Engineer: A tryptophan ends the chain of our target, a bacterial DUF5615 domain-containing protein, and forms part of the site facing a nanobody.

The target sequence is: MSLRIYLDDCAFSYRLRQLLQAAGHEVQIPGEADPPLTGAADDSHFAYARETAQAILTYNPTDFLHLHKLTPDHPGILAVYQDNDPSRDMTYADIVRAIANLENTITSVVGGFWILNAYQW

The starting nanobody is: QVQLQESGGGLVQAGGSLRLSCTTSGFSSDPIAESWFRQAPGEEREFVGAINWIFDYADYADSVKGRFTISRDNAKNTFYLQMNSLKTEDTAVYYCAARGDDAYDSGRYKEYWGQGTQVTVSS

Predicted complex (target, then binder):
């Protein structure tokens, strides 16, 4: 299944976008928003993703869990916990696989706060 | 070596409850996420649910949501699956899993699995 995914600033990578697109997802980055959102705060990225009906992919699960609790009506939050340890952090391929595993587990990501680290099987 | 040990499986009547435990050892640091899977005879292993250690936030498969609850006791290196309102279709071997590094073989960051515990729900 394909998703419409907005990458927030901390998750933005041209390589991750390429891998997600190769997996069949539609992907937008902050520089492509109108007006561009590069450097904006997390709540601006979240609001934009809501307005455009995109799931948001973030490396900031703490802030987005807070946003989820304040505003549960959203297209879905795909959170990745990274600990600045390349040997333990999720690779871009791990993120793509975790999204596929999540999609096989649930019928929709809408309204959910999904910690992708739990879907790395 | 990393070890995960399930316990608490057994026979229970439909509508009943059962609590499974998974004790972990051998990780160099606490796993970020801990999960439960199950496999019925002739079926593929399916995801049941997971808890994230850092956020105390649990996700569940649709088939068990509202009936099963995952919790942890970090002091005991143990996480649990509380299964309520059990149905015959919940009959399966239940596996716990956690992702992390082996304390004796650093650089082996991967998913580690328990041996499984049988849960049988009778009508």
């Amino acid at each position: 299944m394909s998703l419409r995914i907005y990458l927030d600033d901390c998750a933005f990578s041209y390589r991750l976008r390429q891998l997600l697109q190769a997996a069949g997802h539609e992907v937008q980055i902050p520089g492509e928003a109108d007006p561009p959102l590069t450097g904006a705060a997390d709540d601006s990225h979240f609001a934009y993703a809501r307005e455009t009906a995109q799931a948001i992919l973030t490396y900031n699960p703490t802030d987005f869990l807070h946003l989820h609790k304040l505003t549960p009506d959203h297209p879905g939050i795909l959170a990745v916990y990274q600990d600045n340890d390349p040997s333990r952090d999720m690779t871009y391929a791990d993120i793509v696989r975790a999204i596929a595993n999540l999609e096989n587990t649930i019928t929709s990501v809408v309204g959910g706060f999904w910690i992708l680290n739990a879907y790395q099987w | 070596q990393v070890q995960l040990q399930e316990s608490g499986g057994g026979l229970v009547q439909a509508g009943g409850s059962l609590r499974l435990s998974c004790t972990t050892s051998g990780f160099s640091s606490d796993p970020i996420a801990e999960s439960w899977f199950r496999q019925a005879p002739g079926e593929e292993r399916e995801f049941v649910g997971a808890i994230n250690w850092i956020f105390d936030y649990a996700d569940y498969a649709d088939s068990v949501k509202g009936r099963f609850t995952i919790s942890r006791d970090n002091a005991k290196n143990t996480f649990y699956l509380q299964m309520n309102s059990l149905k015959t279709e919940d009959t399966a071997v239940y596996y716990c899993a956690a992702r992390g590094d082996d304390a004796y073989d650093s650089g082996r960051y991967k998913e580690y699995w328990g041996q499984g515990t049988q849960v049988t729900v009778s009508s």

How do they meet?

Analyst: Every structure and effect here is predicted, with no binding measurements involved. Numbering each chain sequentially, the binder's framework residues Phe37 and Phe47 lie against that tryptophan, Trp121. CDR2 covers a largely hydrophobic target patch including Leu65, Tyr81, Phe113 and Ile115, while CDR3 meets target Arg88 and Gln120. Each mutant is compared with the template, the best design so far.

Engineer: I'd welcome your opinion on whether p.Asp101Gln, in CDR3, pushes affinity up or down.

Analyst: Down, by prediction. Binder Asp101 forms a salt bridge with target Arg88, which neutral glutamine cannot do. That may be the cost, though the mutant has no reliable pose.

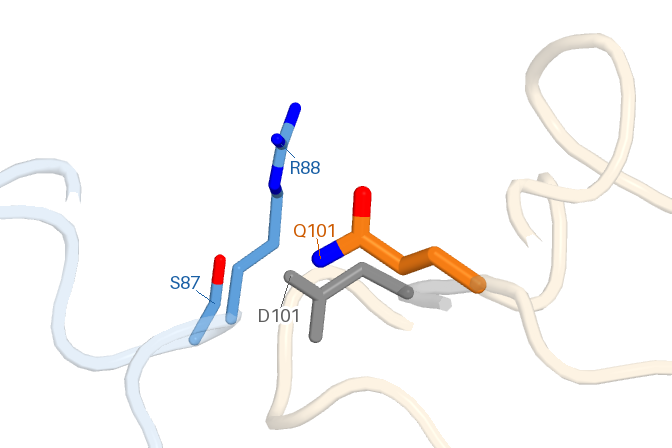
The p.Asp101Gln site, with the old side chain gray, the new one orange, and target Ser87 and Arg88 blue. These views use one predicted model apiece and draw its polar contacts as dashes; a bond that most other predictions lack is treated as absent in the text.

Engineer: True or false: with p.Tyr109His, in CDR3, the nanobody binds less well than the template.

Analyst: True, predicted binding is far weaker. Binder Tyr109 rests against target Arg88, and histidine's smaller ring may be a poorer partner for that cation. Its own placement is uncertain.

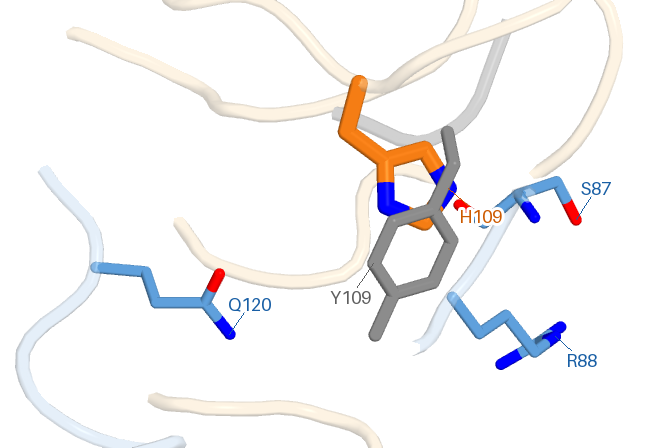
The p.Tyr109His site with target Ser87, Arg88 and Gln120.

Engineer: Does p.Asp101Trp help or hurt?

Analyst: It hurts predicted binding badly. A bulky, uncharged ring replaces the carboxylate paired with target Arg88. Losing that charge plausibly matters, but no dependable pose shows what the ring does.

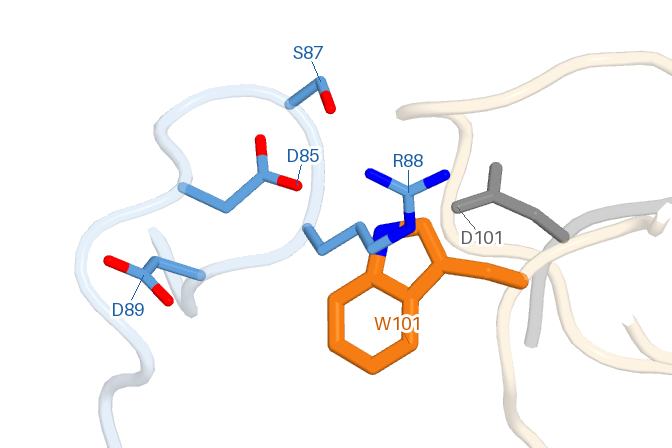
The p.Asp101Trp mutant laid onto the template's pose, with target Asp85, Ser87, Arg88 and Asp89.

Engineer: Determine whether binding rises after p.Tyr57Pro, in CDR2.

Analyst: No, it is predicted to fall steeply. Binder Tyr57 covers target Leu65, Phe113 and Ile115. Proline lacks that reach and restricts the backbone, so it might also distort the loop. The mutant cannot be placed with confidence.

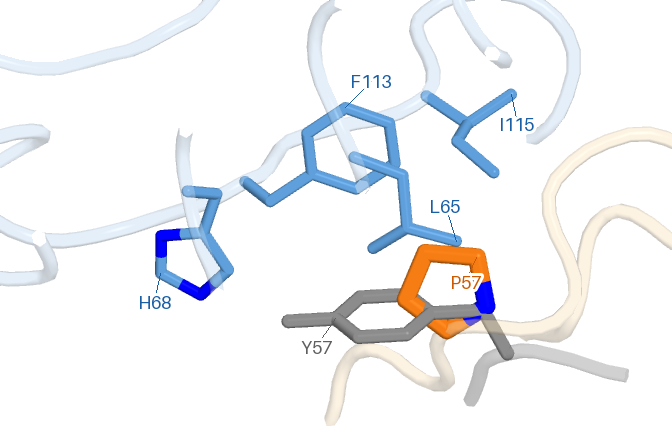
The p.Tyr57Pro mutant laid onto the template's pose, with target Leu65, His68, Phe113 and Ile115.

Engineer: Would you expect p.Tyr109Leu to move affinity up or down?

Analyst: Far down, as computed. With no trustworthy pose, I can only infer why: leucine and histidine both fall short, so target Arg88 may favor tyrosine's broad aromatic face.

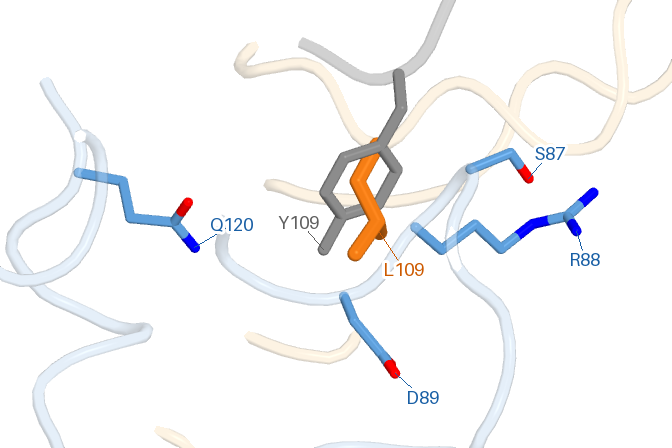
The p.Tyr109Leu mutant laid onto the template's pose, with target Ser87, Arg88, Asp89 and Gln120.

Engineer: True or false: p.Arg99Phe, in CDR3, weakens binding.

Analyst: True, and greatly, in the prediction. Although binder Arg99 sits near the like-charged target Arg97, it touches target Gln120 and hydrogen-bonds to its backbone. Phenylalanine's side chain cannot donate such a bond, which may outweigh any relief of repulsion. Its contacts remain unresolved.

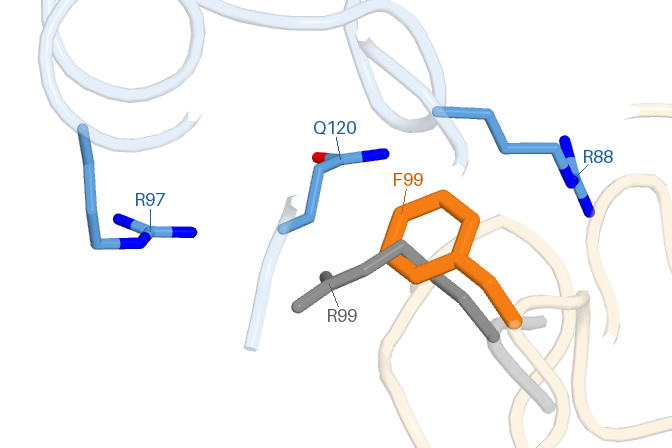
The p.Arg99Phe mutant laid onto the template's pose, with target Arg88, Arg97 and Gln120.

Engineer: Is p.Ile54Ala, in CDR2, a help or a hindrance?

Analyst: A major hindrance to modelled binding. Binder Ile54 leans on target Tyr81, and alanine is probably too short to do likewise, though no firm pose confirms this.

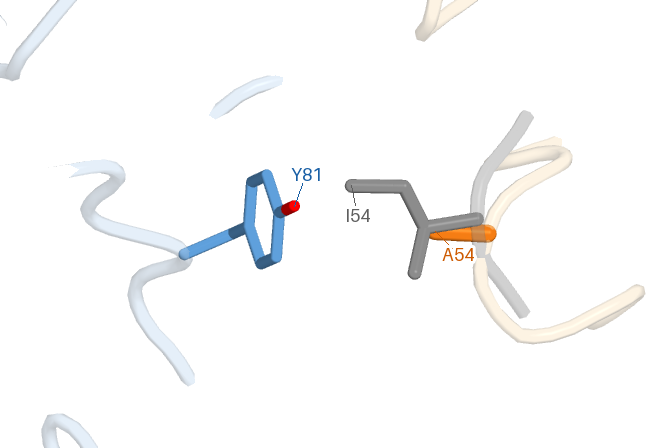
The p.Ile54Ala site with target Tyr81.

Engineer: Tell me whether binding rises after p.Asp101Ser.

Analyst: No, predicted binding falls sharply, and the pose is uncertain. Small, medium and large neutral replacements all lose, suggesting that the charge facing target Arg88 is what counts. The starting design remains the template.

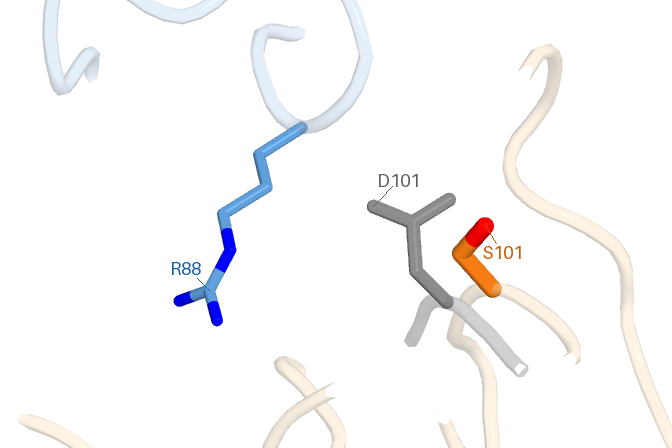
The p.Asp101Ser site with target Arg88.

Engineer: What's your view on p.Ile54Lys: affinity up or down?

Analyst: Up, by a large predicted margin, and this mutant becomes the template. Lysine keeps the contact with target Tyr81. Elsewhere, binder Asp62 gains contact with target Ile106, while binder Arg99 loses its hydrogen bond to the target's Gln120 backbone. Lysine's long chain and positive tip may suit an aromatic neighbor, but the contacts don't explain so large a gain.

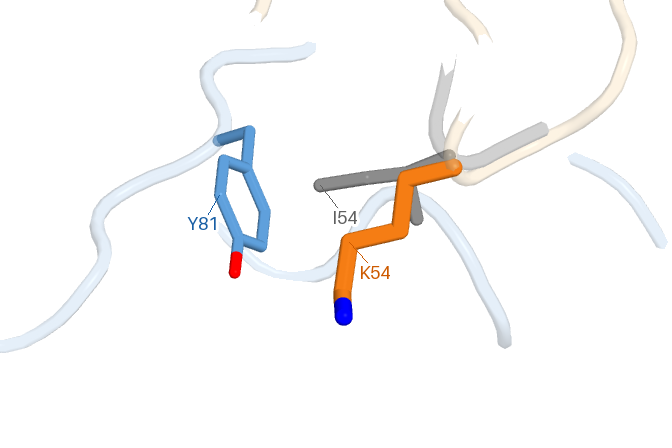
The p.Ile54Lys site with target Tyr81.

Engineer: True or false: with p.Glu111Leu, in CDR3, binding no longer matches the new template's strength.

Analyst: False; it is predicted to bind better, so the mutation is carried forward. Binder Glu111 has no consistent target contact, whereas leucine settles against target Trp121, plausibly burying more of its ring. Binder Arg99 also regains its bond to the target's Gln120 backbone.

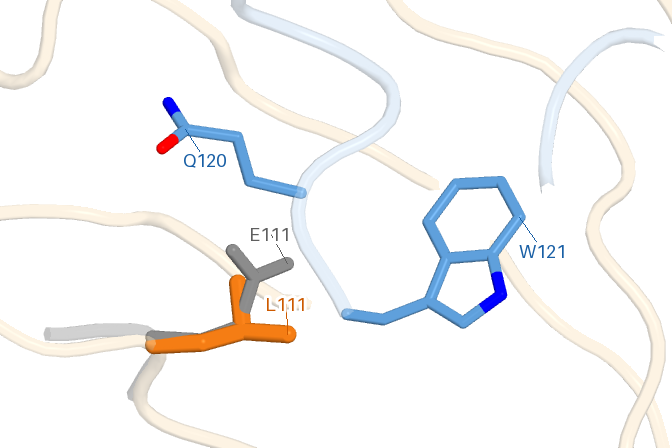
The p.Glu111Leu site with target Gln120 and Trp121.

Engineer: Does p.Lys54Phe help or hurt?

Analyst: It hurts predicted binding, so lysine stays. Both side chains touch target Tyr81, and binder Phe55 even picks up target Thr62, so the contacts offer no clear explanation. Lysine's lead over isoleucine, alanine and phenylalanine hints that charge or flexible reach matters.

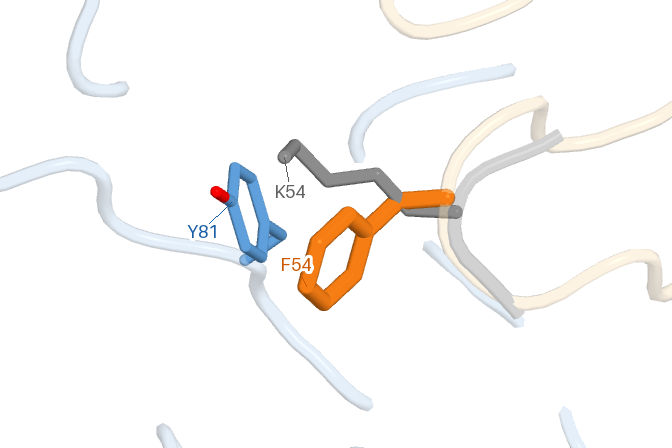
The p.Lys54Phe site with target Tyr81.

Engineer: Determine whether binding rises with p.Phe55Ile, in CDR2.

Analyst: No, computed binding drops a long way. Binder Phe55 touches target Pro61, Tyr81 and Ile115. Isoleucine keeps Ile115 but trades the others for target Leu65 and Phe113, while binder Asp59 gains a hydrogen bond to the Ile115 backbone. Apparently these cannot replace a ring spanning Pro61 and Tyr81.

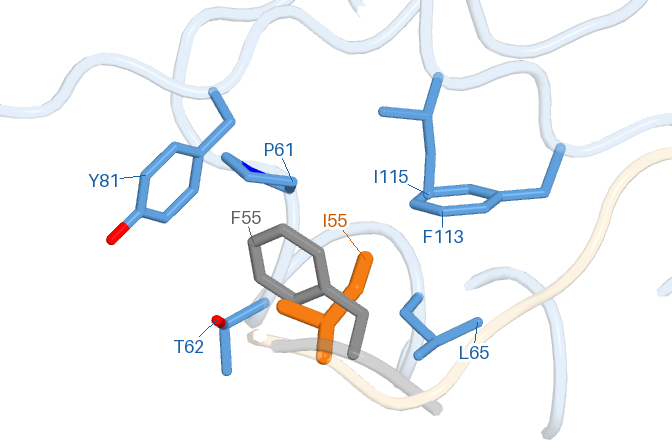
The p.Phe55Ile site with target Pro61, Thr62, Leu65, Tyr81, Phe113 and Ile115.

Engineer: In your opinion, which way does p.Asn52Val, in CDR2, push affinity?

Analyst: Up, according to the prediction, and valine joins the template. Both residues contact target Ile115, but a small hydrophobic side chain probably matches it better than a polar amide. The gain comes despite binder Asp59 losing its packing against target Tyr119.

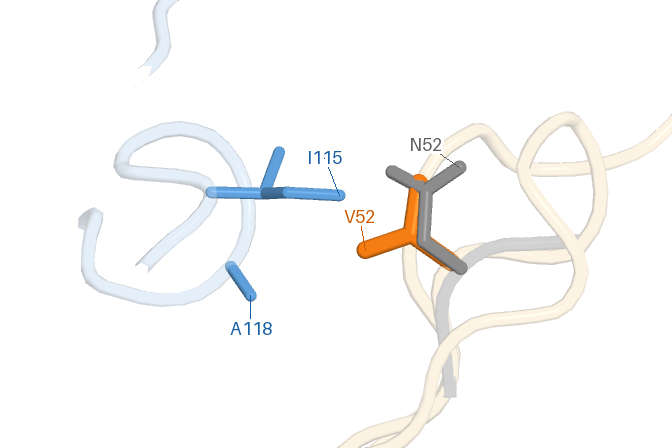
The p.Asn52Val site with target Ile115 and Ala118.

Engineer: True or false: p.Tyr109Arg leaves the nanobody binding less well than the template.

Analyst: True, it is expected to bind less well. Arginine still touches target Arg88, adding a salt bridge to target Asp94 and a hydrogen bond to target Gln120. But the pose shifts, bringing binder Ser29, Asp30 and Ile32 onto Arg88. Binder Ala33 leaves target Ala118, and binder Tyr57 loses target Leu65 and a hydrogen bond to the target's Phe113 backbone. The new contacts seem not to repay those losses and the missing ring.

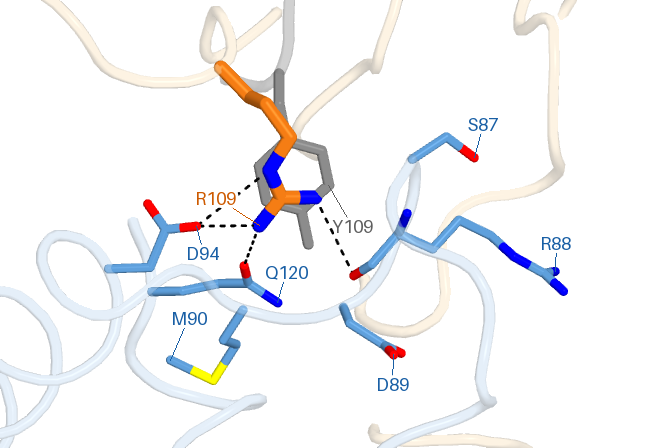
The p.Tyr109Arg site with the template laid onto the new pose, showing target Ser87, Arg88, Asp89, Met90, Asp94 and Gln120.

Engineer: Does p.Val52Tyr help or hurt?

Analyst: It hurts modelled binding. Tyrosine keeps the contact with target Ile115, hydrogen-bonds to its backbone and reaches target Ala118. However, binder Tyr57 loses Ile115, binder Asp59 loses its hydrogen bond to target Tyr119, and binder Lys54 swaps packing for a hydrogen bond at target Tyr81. The large ring probably crowds its neighbors.

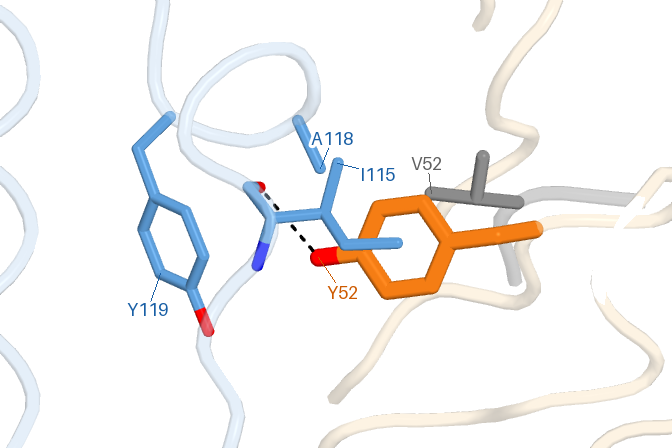
The p.Val52Tyr site with target Ile115, Ala118 and Tyr119.

Engineer: Which design comes out best overall?

Analyst: The one carrying p.Asn52Val, p.Ile54Lys and p.Glu111Leu. It is predicted to bind far better than the start, with a confidently modelled interface.

Its sequence is: QVQLQESGGGLVQAGGSLRLSCTTSGFSSDPIAESWFRQAPGEEREFVGAIVWKFDYADYADSVKGRFTISRDNAKNTFYLQMNSLKTEDTAVYYCAARGDDAYDSGRYKLYWGQGTQVTVSS

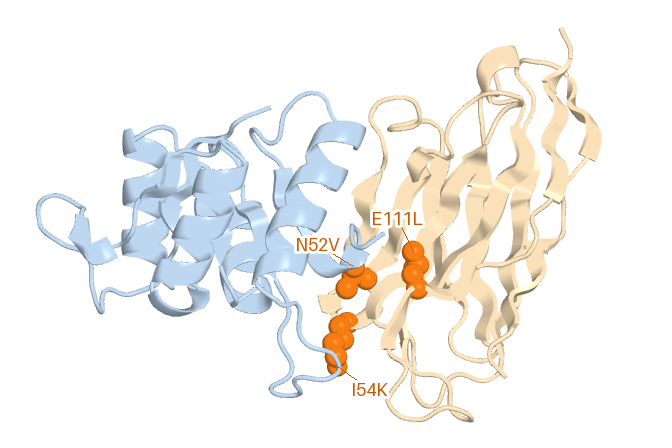
The final complex, with the target pale blue, the binder pale orange and the side chains that differ from the start as orange spheres.

Engineer: So what does this target want from a binder?

Analyst: The predictions favor hydrophobic cover flanked by specific polar partners. In CDR2, that means compact Val52 against target Ile115, long, positive Lys54 beside target Tyr81, and aromatic Phe55 and Tyr57 across the surrounding patch. Target Trp121 suits nonpolar company from binder Phe37, Phe47 and Leu111.

Target Arg88 favors an acid and an aromatic ring, supplied by binder Asp101 and Tyr109, while binder Arg99 donates a hydrogen bond to the target's Gln120 backbone. Binder Asp59 and Asp62 add hydrogen bonds to target Tyr119 and Thr107, though no mutant tests them or the framework phenylalanines.

The predictions argue against neutralizing binder position 101, replacing Arg99 with a nonpolar ring, giving up the rings at 55, 57 or 109, shortening 54, or putting bulk at 52. They also caution against gaining contacts at one position by displacing those of its neighbors.